Worked Problems on a Nanobody Facing a Bacterial Lipocalin-Like Protein

E29 is the residue to notice first on this target. It is an acid on a strand whose next residues include the greasy L30, V31, L33 and F34, so a binder lying here must satisfy a negative charge and cover a hydrophobic surface at once. Near it lie P46 in a loop, D96 at the edge of another strand, and the chain end from I121 to D126. The target is a lipocalin-like domain-containing protein from the Bacteroidota/Chlorobiota group, and the binder is a nanobody, a single antibody domain that reaches out with three loops, CDR1, CDR2 and CDR3. Every structure and every verdict below is computed; no affinity has been measured. Residues are numbered sequentially along each chain.

Target sequence: MRYLISLVGLFILLSCSSSEKNNFSGDWELVNLFRDNEAIPSLEGPTIISSFRSENLVFYYNTLMYYKVQDDSLFFYDEQTNDLSRAFKYEFMEADILSLKFNRKMKLDSVKIINITYESIWSKVD

Starting nanobody: QVQLVETGGGLVQPGGSLRLSCTASGFTFGDYSMTWYRQAPGKQRELVAVILSSSGRRNYTDSVRGRFTISRDNTKNMVYLQMNSLKPEDTAVYYCNVANSGSWGQGTQVTVSS

Each problem applies one or more mutations to the incumbent, the best design so far. Try to predict the result before reading the solution.

Problem 1. The starting design is the incumbent. In CDR2 of the binder, two neighboring serines change together: S53N/S55D. Does the acid at 55 help or hurt?

Solution. Predicted binding is weaker, and the incumbent stays. In the incumbent, S55 hydrogen-bonds to the backbone of the target's V125, while S53 only grazes E29 and T47. In the mutant neither new side chain is placed with confidence. A likely reason is charge: D55 brings a negative group to a region that already holds the target's E29 and D126. The two mutations come together, so their shares can't be separated.

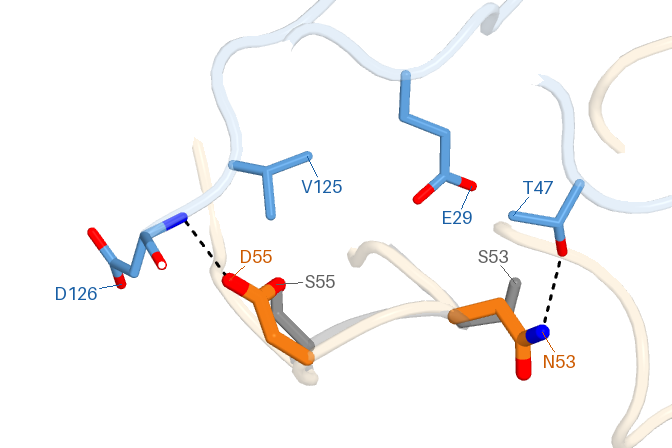
Close-up of S53N/S55D with target residues E29, T47, V125 and D126; in this and later close-ups the old side chain is gray, the new one orange and the target blue. Here and below, any dashes link polar atoms that lie close in one sampled model; the text goes by what most predictions agree on, which may be fewer bonds.

Problem 2. In CDR3, A99P/N100A puts in a rigid proline and trims an asparagine to a methyl group. What happens to the interface?

Solution. The computed result is about level with the incumbent, which is kept. A99 packs on V31, and P99 still does, adding a backbone hydrogen bond with S42. N100 has more to lose: it bonds to the backbone of L30 and P46, packs on L30 and S42, and pairs through its own backbone with V31 and S42, whereas A100 only brushes P41. Elsewhere, T35 now packs on V31, and S53 and S54 gain hydrogen bonds to E29. These gains may offset the losses.

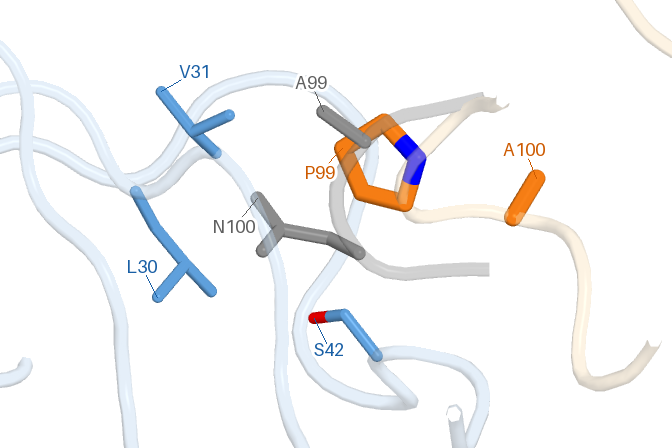
Close-up of A99P/N100A, with the old binder laid onto the new pose and target residues L30, V31 and S42 drawn.

Problem 3. N97E/G102E places two acids in CDR3, one at its start and one near its end. Can the site accept them?

Solution. The pair is computed to be strongly unfavorable, so the incumbent is unchanged. N97 hydrogen-bonds to the target's N32, and G102 lightly touches A39, I40 and P41. Neither glutamate is modelled in a dependable position. Plausibly, larger, charged side chains suit neither the neutral contact at N32 nor the mostly nonpolar surface beside G102. Which acid does more harm is not resolved.

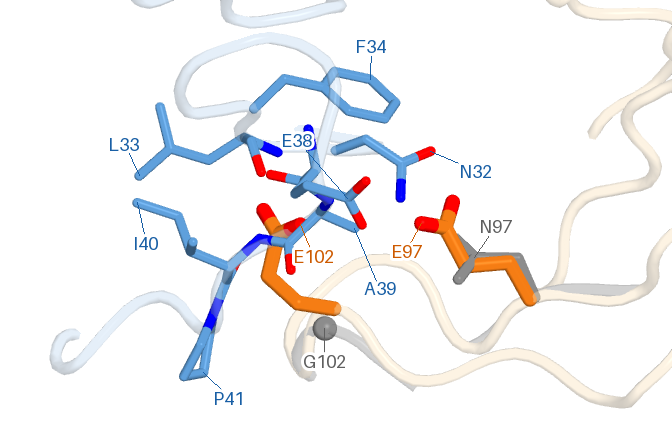
Close-up of N97E/G102E, with the mutant laid onto the earlier design's pose and target residues N32, L33, F34, E38, A39, I40 and P41 drawn.

Problem 4. A99I/S101G enlarges one CDR3 side chain and removes another. Is the trade worthwhile?

Solution. Predicted binding is stronger, and this mutant becomes the incumbent. A99 reaches only V31, but I99 packs on L30, V31, N32 and S42 and forms a backbone hydrogen bond with S42. T35 also comes to pack on V31. In exchange, N100 loses its contacts with L30 and its backbone pairing with V31, and G101 gives up a slight touch on P41. The inference is that a larger hydrophobic side chain covers more of the greasy strand, though the glycine's share is untested.

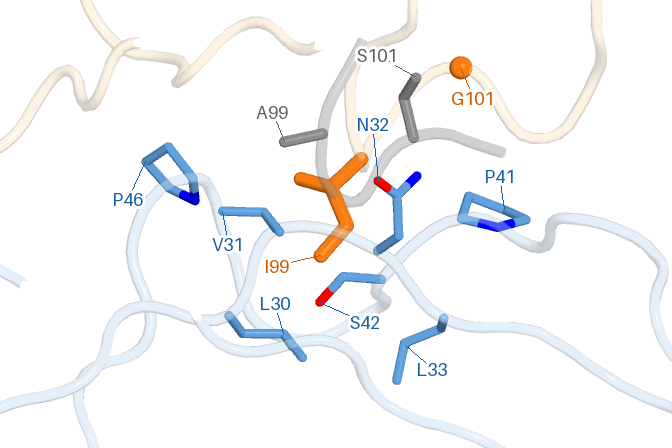
Close-up of A99I/S101G with target residues L30, V31, N32, L33, P41, S42 and P46.

Problem 5. Y32N, in CDR1, exchanges an aromatic ring for a small polar group. Is the ring needed?

Solution. The mutation is computed to be unfavorable, and the incumbent holds. Y32 packs on P46, while N32 of the binder settles on no target residue. I99 also loses its backbone hydrogen bond with S42. Aromatic rings commonly pack well against proline, and a short amide offers little to replace that surface.

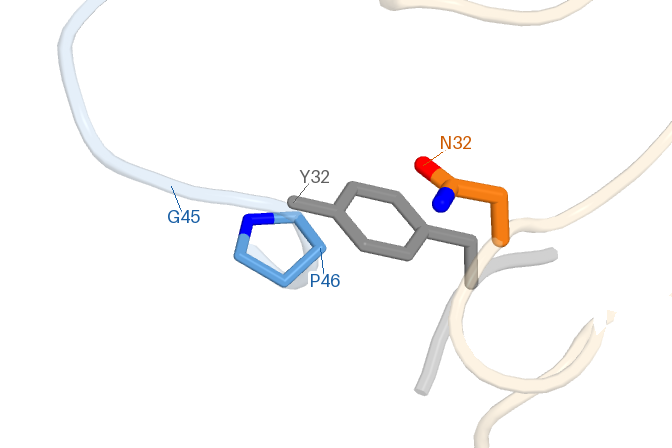
Close-up of Y32N with target residues G45 and P46.

Problem 6. S33G, also in CDR1, deletes a side chain of only a few atoms. How much can that matter?

Solution. A great deal: predicted binding is far weaker, and the mutant is set aside. S33 hydrogen-bonds to E29. Glycine has no side chain with which to make that bond, and the model no longer places the residue confidently. Losing a polar partner for a charged strand residue is the likely cost.

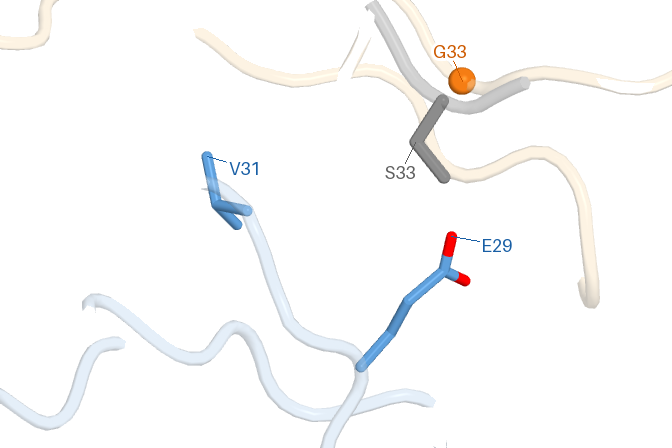
Close-up of S33G with target residues E29 and V31.

Problem 7. N59K, at the end of CDR2, swaps a compact amide for a long, positively charged chain. The target's D96 is close by; does the charge pay?

Solution. It does not, as predicted binding is weaker and the incumbent remains. N59 does three things: it packs on D96, hydrogen-bonds to S123 and hydrogen-bonds to the backbone of K124. K59 has no reliable modelled placement. The longer chain probably can't reproduce this compact set of contacts, even with an acid nearby.

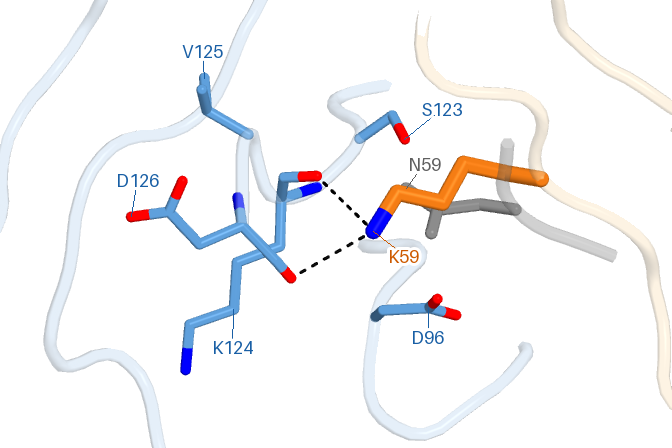
Close-up of N59K with target residues D96, S123, K124, V125 and D126.

Problem 8. N59Y tries an aromatic side chain at the same position. Is a ring any better?

Solution. The computed loss is large, so N59 is retained. The same contacts to D96, S123 and K124 are at stake, and the model is unsure where Y59 goes. Size is the simplest inference: a tyrosine is much bulkier than the asparagine it replaces.

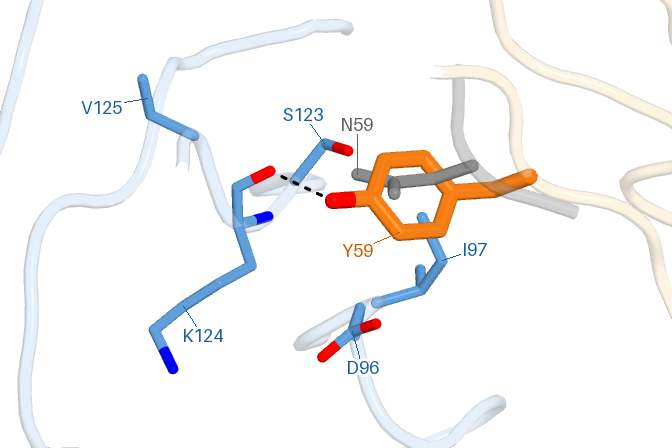
Close-up of N59Y with target residues D96, I97, S123, K124 and V125.

Problem 9. D31Y/R57S alters CDR1 and CDR2 together, exchanging an acid for a ring and a long basic chain for a small hydroxyl. What is the net effect?

Solution. This mutant is computed to be favorable and becomes the new incumbent. Y31 packs on P46, as D31 did. R57 gives up a salt bridge with D96, packing on K124 and D126, and a bond to the backbone of D126; S57 instead hydrogen-bonds to the backbone of V125. T61 gains a hydrogen bond to E94. The broader aromatic surface against P46 may outweigh the lost salt bridge, but neither mutation is tested alone.

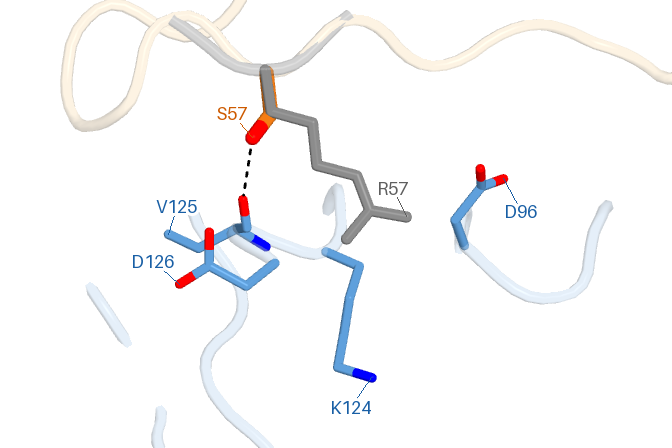
Close-up of R57S with target residues D96, K124, V125 and D126.

Problem 10. L52D, in the middle of CDR2, turns a hydrophobic residue into an acid. Which property does the position need?

Solution. Predicted binding is much weaker, and the incumbent keeps its leucine. L52 packs on E29, S123 and V125, and D52 is not confidently placed against any of them. An acid facing E29 would meet like charge and also lose the greasy surface that V125 can use, a probable double penalty.

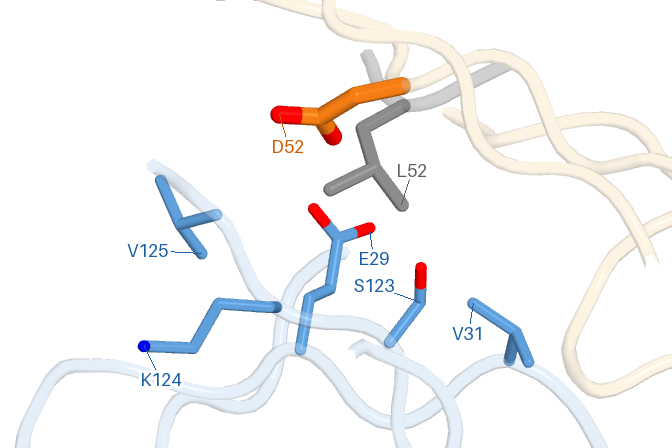
Close-up of L52D, with the mutant laid onto the earlier design's pose and target residues E29, V31, S123, K124 and V125 drawn.

Problem 11. S54M/N59Y brings tyrosine back to position 59 in the newer incumbent and adds a methionine in CDR2. Does the changed background rescue it?

Solution. No rescue appears; the mutant is computed to be heavily unfavorable and is dropped. S54 loses its hydrogen bond to E29, which methionine's nonpolar side chain is poorly suited to replace, and N59 loses its contacts with D96, S123 and K124. Neither newcomer has a trustworthy pose. N59Y alone already fares badly in the earlier incumbent, so the methionine's own effect stays unknown.

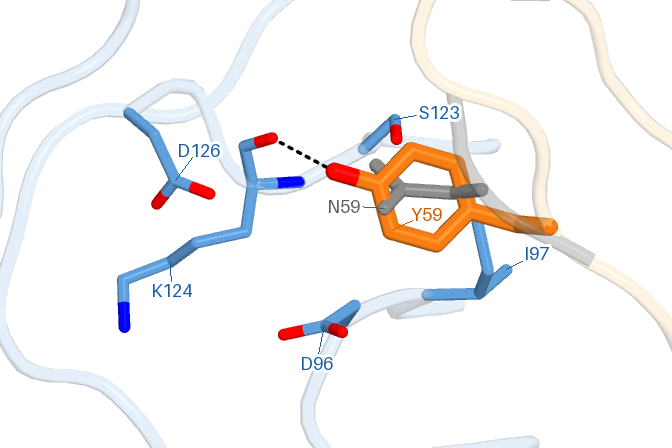
Close-up of N59Y with target residues D96, I97, S123, K124 and D126.

Problem 12. L52F/S55T keeps both positions similar in character but makes each side chain larger. Is similar good enough?

Solution. Not here: predicted binding falls sharply, and the incumbent stands. L52 loses its packing on E29, S123 and V125, and S55 its hydrogen bond to the backbone of V125; the model settles on no clear position for either replacement. Since both new residues keep the general chemistry of the old, added bulk is the likelier problem, though the pair can't be divided.

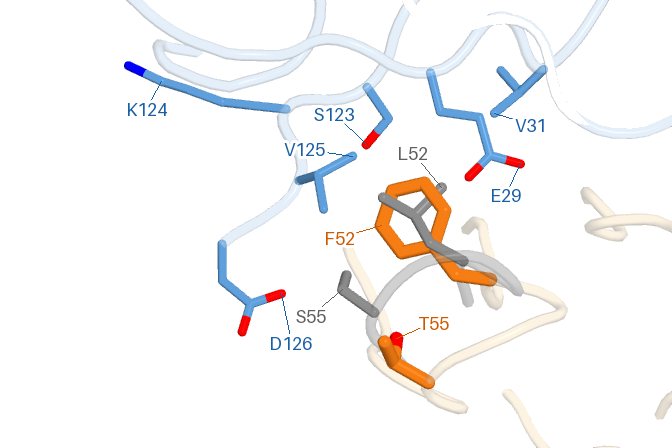
Close-up of L52F/S55T with target residues E29, V31, S123, K124, V125 and D126.

Problem 13. S33D/N59F puts an acid in CDR1 and a nonpolar ring in CDR2. What should each new side chain find?

Solution. The computed outcome is far worse, and nothing is carried forward. S33 hydrogen-bonds to E29, where an aspartate would probably be repelled by like charge. N59 bonds to S123 and the backbone of K124 and packs on D96, and phenylalanine has no polar group for those bonds. Neither new residue is confidently positioned, and the blame can't be apportioned.

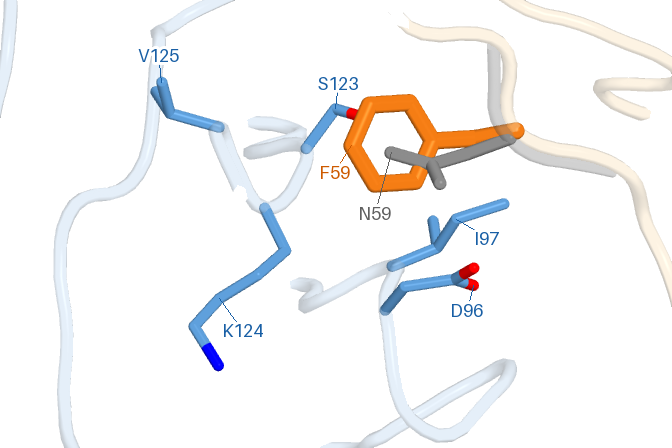
Close-up of N59F, with the mutant laid onto the earlier design's pose and target residues D96, I97, S123, K124 and V125 drawn.

Problem 14. G30E adds a charged side chain at the outer edge of CDR1. Does the target notice?

Solution. Hardly: predicted binding is essentially unchanged, and the incumbent stays. Neither G30 nor E30 has a steady contact with the target, so a neutral result is what one would expect.

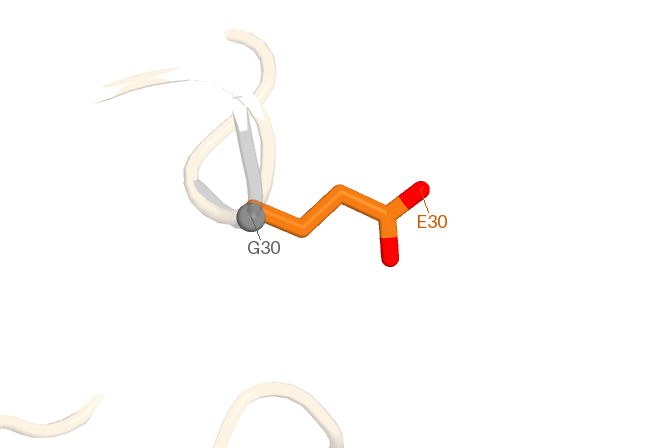
Close-up of G30E, where no target residue lies close enough to be drawn.

Problem 15. L52R/G101F places a long basic chain in CDR2 and a large ring in CDR3. Could charge attraction to E29 and extra greasy surface both help?

Solution. Together they are computed to be severely unfavorable, and the incumbent is kept. L52 loses its packing on E29, S123 and V125, and G101 its faint touch on P41. Neither R52 nor F101 is placed reliably. Arginine's bulk and charge probably fit poorly where a leucine packs, but this mutant alone doesn't show which mutation matters.

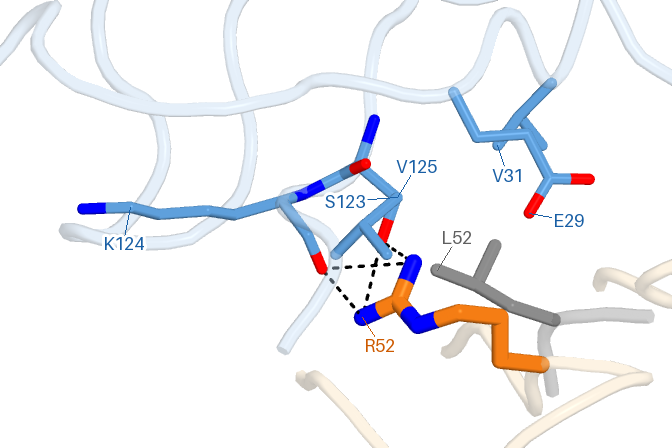
Close-up of L52R with target residues E29, V31, S123, K124 and V125.

Problem 16. S57Y/G102L enlarges a CDR2 serine and a CDR3 glycine. Is there room?

Solution. Apparently not, since predicted binding drops by a wide margin and the mutant is rejected. S57 hydrogen-bonds to the backbone of V125, and G102 sits lightly against A39, I40 and P41. With Y57 and L102, neither position is modelled with confidence. Crowding is a reasonable inference, but the two mutations share the result.

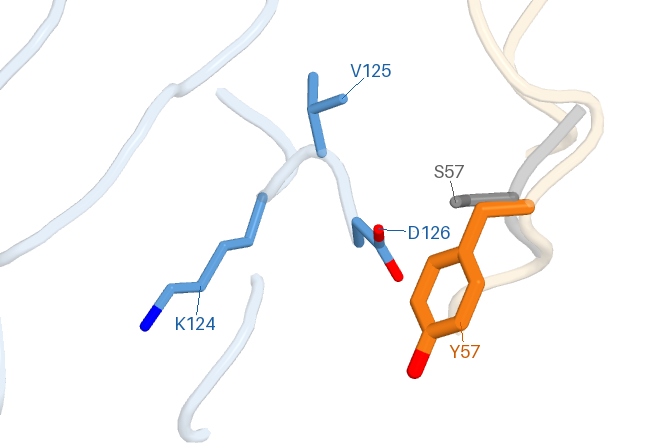
Close-up of S57Y with target residues K124, V125 and D126.

Problem 17. L52R now stands alone, without the CDR3 ring. What does the separation teach?

Solution. Arginine by itself is computed to be strongly unfavorable, so L52 remains in the incumbent. The packing on E29, S123 and V125 again has no confident replacement. R52 is therefore enough to cause a large loss, and F101's effect is left open. Opposite charge near E29 seemingly doesn't compensate for losing a compact hydrophobic side chain.

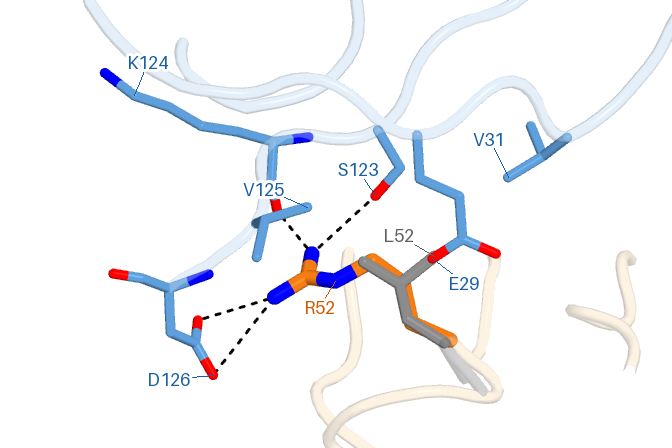
Close-up of L52R with target residues E29, V31, S123, K124, V125 and D126.

Problem 18. N100A returns to CDR3, this time alone and beside I99. Does the asparagine still earn its place?

Solution. Predicted binding is stronger without it, and the mutant becomes the incumbent. In this background N100 merely skims P41, and A100 does the same, so little is given up. Meanwhile I99 gains packing on L33. A smaller, less polar neighbor may let the isoleucine settle better, though the contacts at position 100 itself explain little.

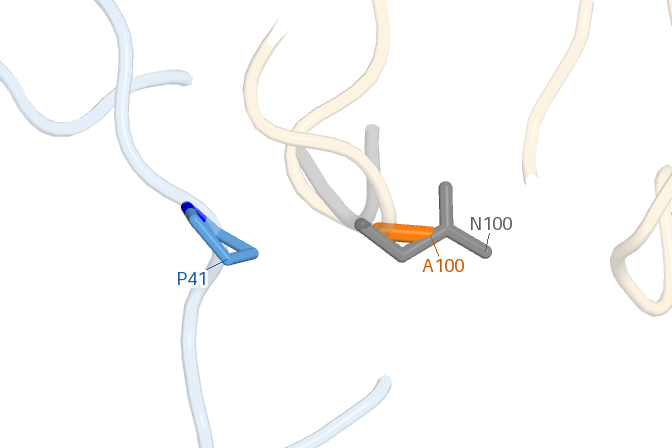
Close-up of N100A with target residue P41.

The last incumbent is the best design overall. It carries D31Y, R57S, A99I, N100A and S101G, and its predicted binding is far stronger than the starting design's, with moderate confidence in the modelled interface.

Final nanobody: QVQLVETGGGLVQPGGSLRLSCTASGFTFGYYSMTWYRQAPGKQRELVAVILSSSGSRNYTDSVRGRFTISRDNTKNMVYLQMNSLKPEDTAVYYCNVIAGGSWGQGTQVTVSS

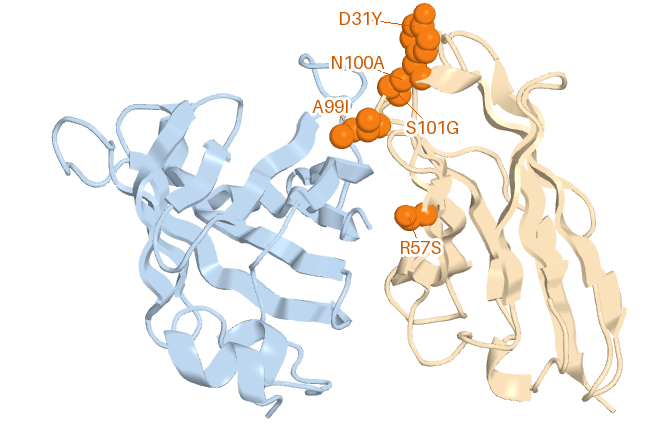
The whole final complex, with the target pale blue, the binder pale orange, and the side chains that differ from the start shown as orange spheres.

What does this target want from a binder? The predictions favor a hydrophobic center with small polar groups around it. At position 99, isoleucine spans L30, V31, N32, L33 and S42, and it appears in every improved design, though it first arrives alongside S101G. Alanine at 100 suits it there; the same alanine paired with P99 brings no gain.

Around E29, the predictions favor small hydroxyls. S33 is the clearest case, since glycine alone costs a great deal, and aspartate fails in company with N59F. S54 also bonds to E29, but its only replacement comes paired with a harmful one. L52 should stay a leucine: aspartate and arginine each fail alone, and phenylalanine fails alongside S55T. N59 should stay an asparagine, because lysine and tyrosine each lose alone and phenylalanine loses in a pair.

Against P46, the predictions favor aromatic rings. Y32 is supported by a single mutation, while Y31 arrives with S57, so its credit is shared. S57 shows that the salt bridge from R57 to D96 is dispensable in that combination; R65 still makes one in the final model.

The main things to avoid are bulk or charge at positions 52 and 59, and an acid close to E29. Caution also extends to acids at 55 and 97 and to larger side chains at 57 and 102, though those warnings rest on paired mutations. Position 30, which touches nothing, offers little to gain or lose.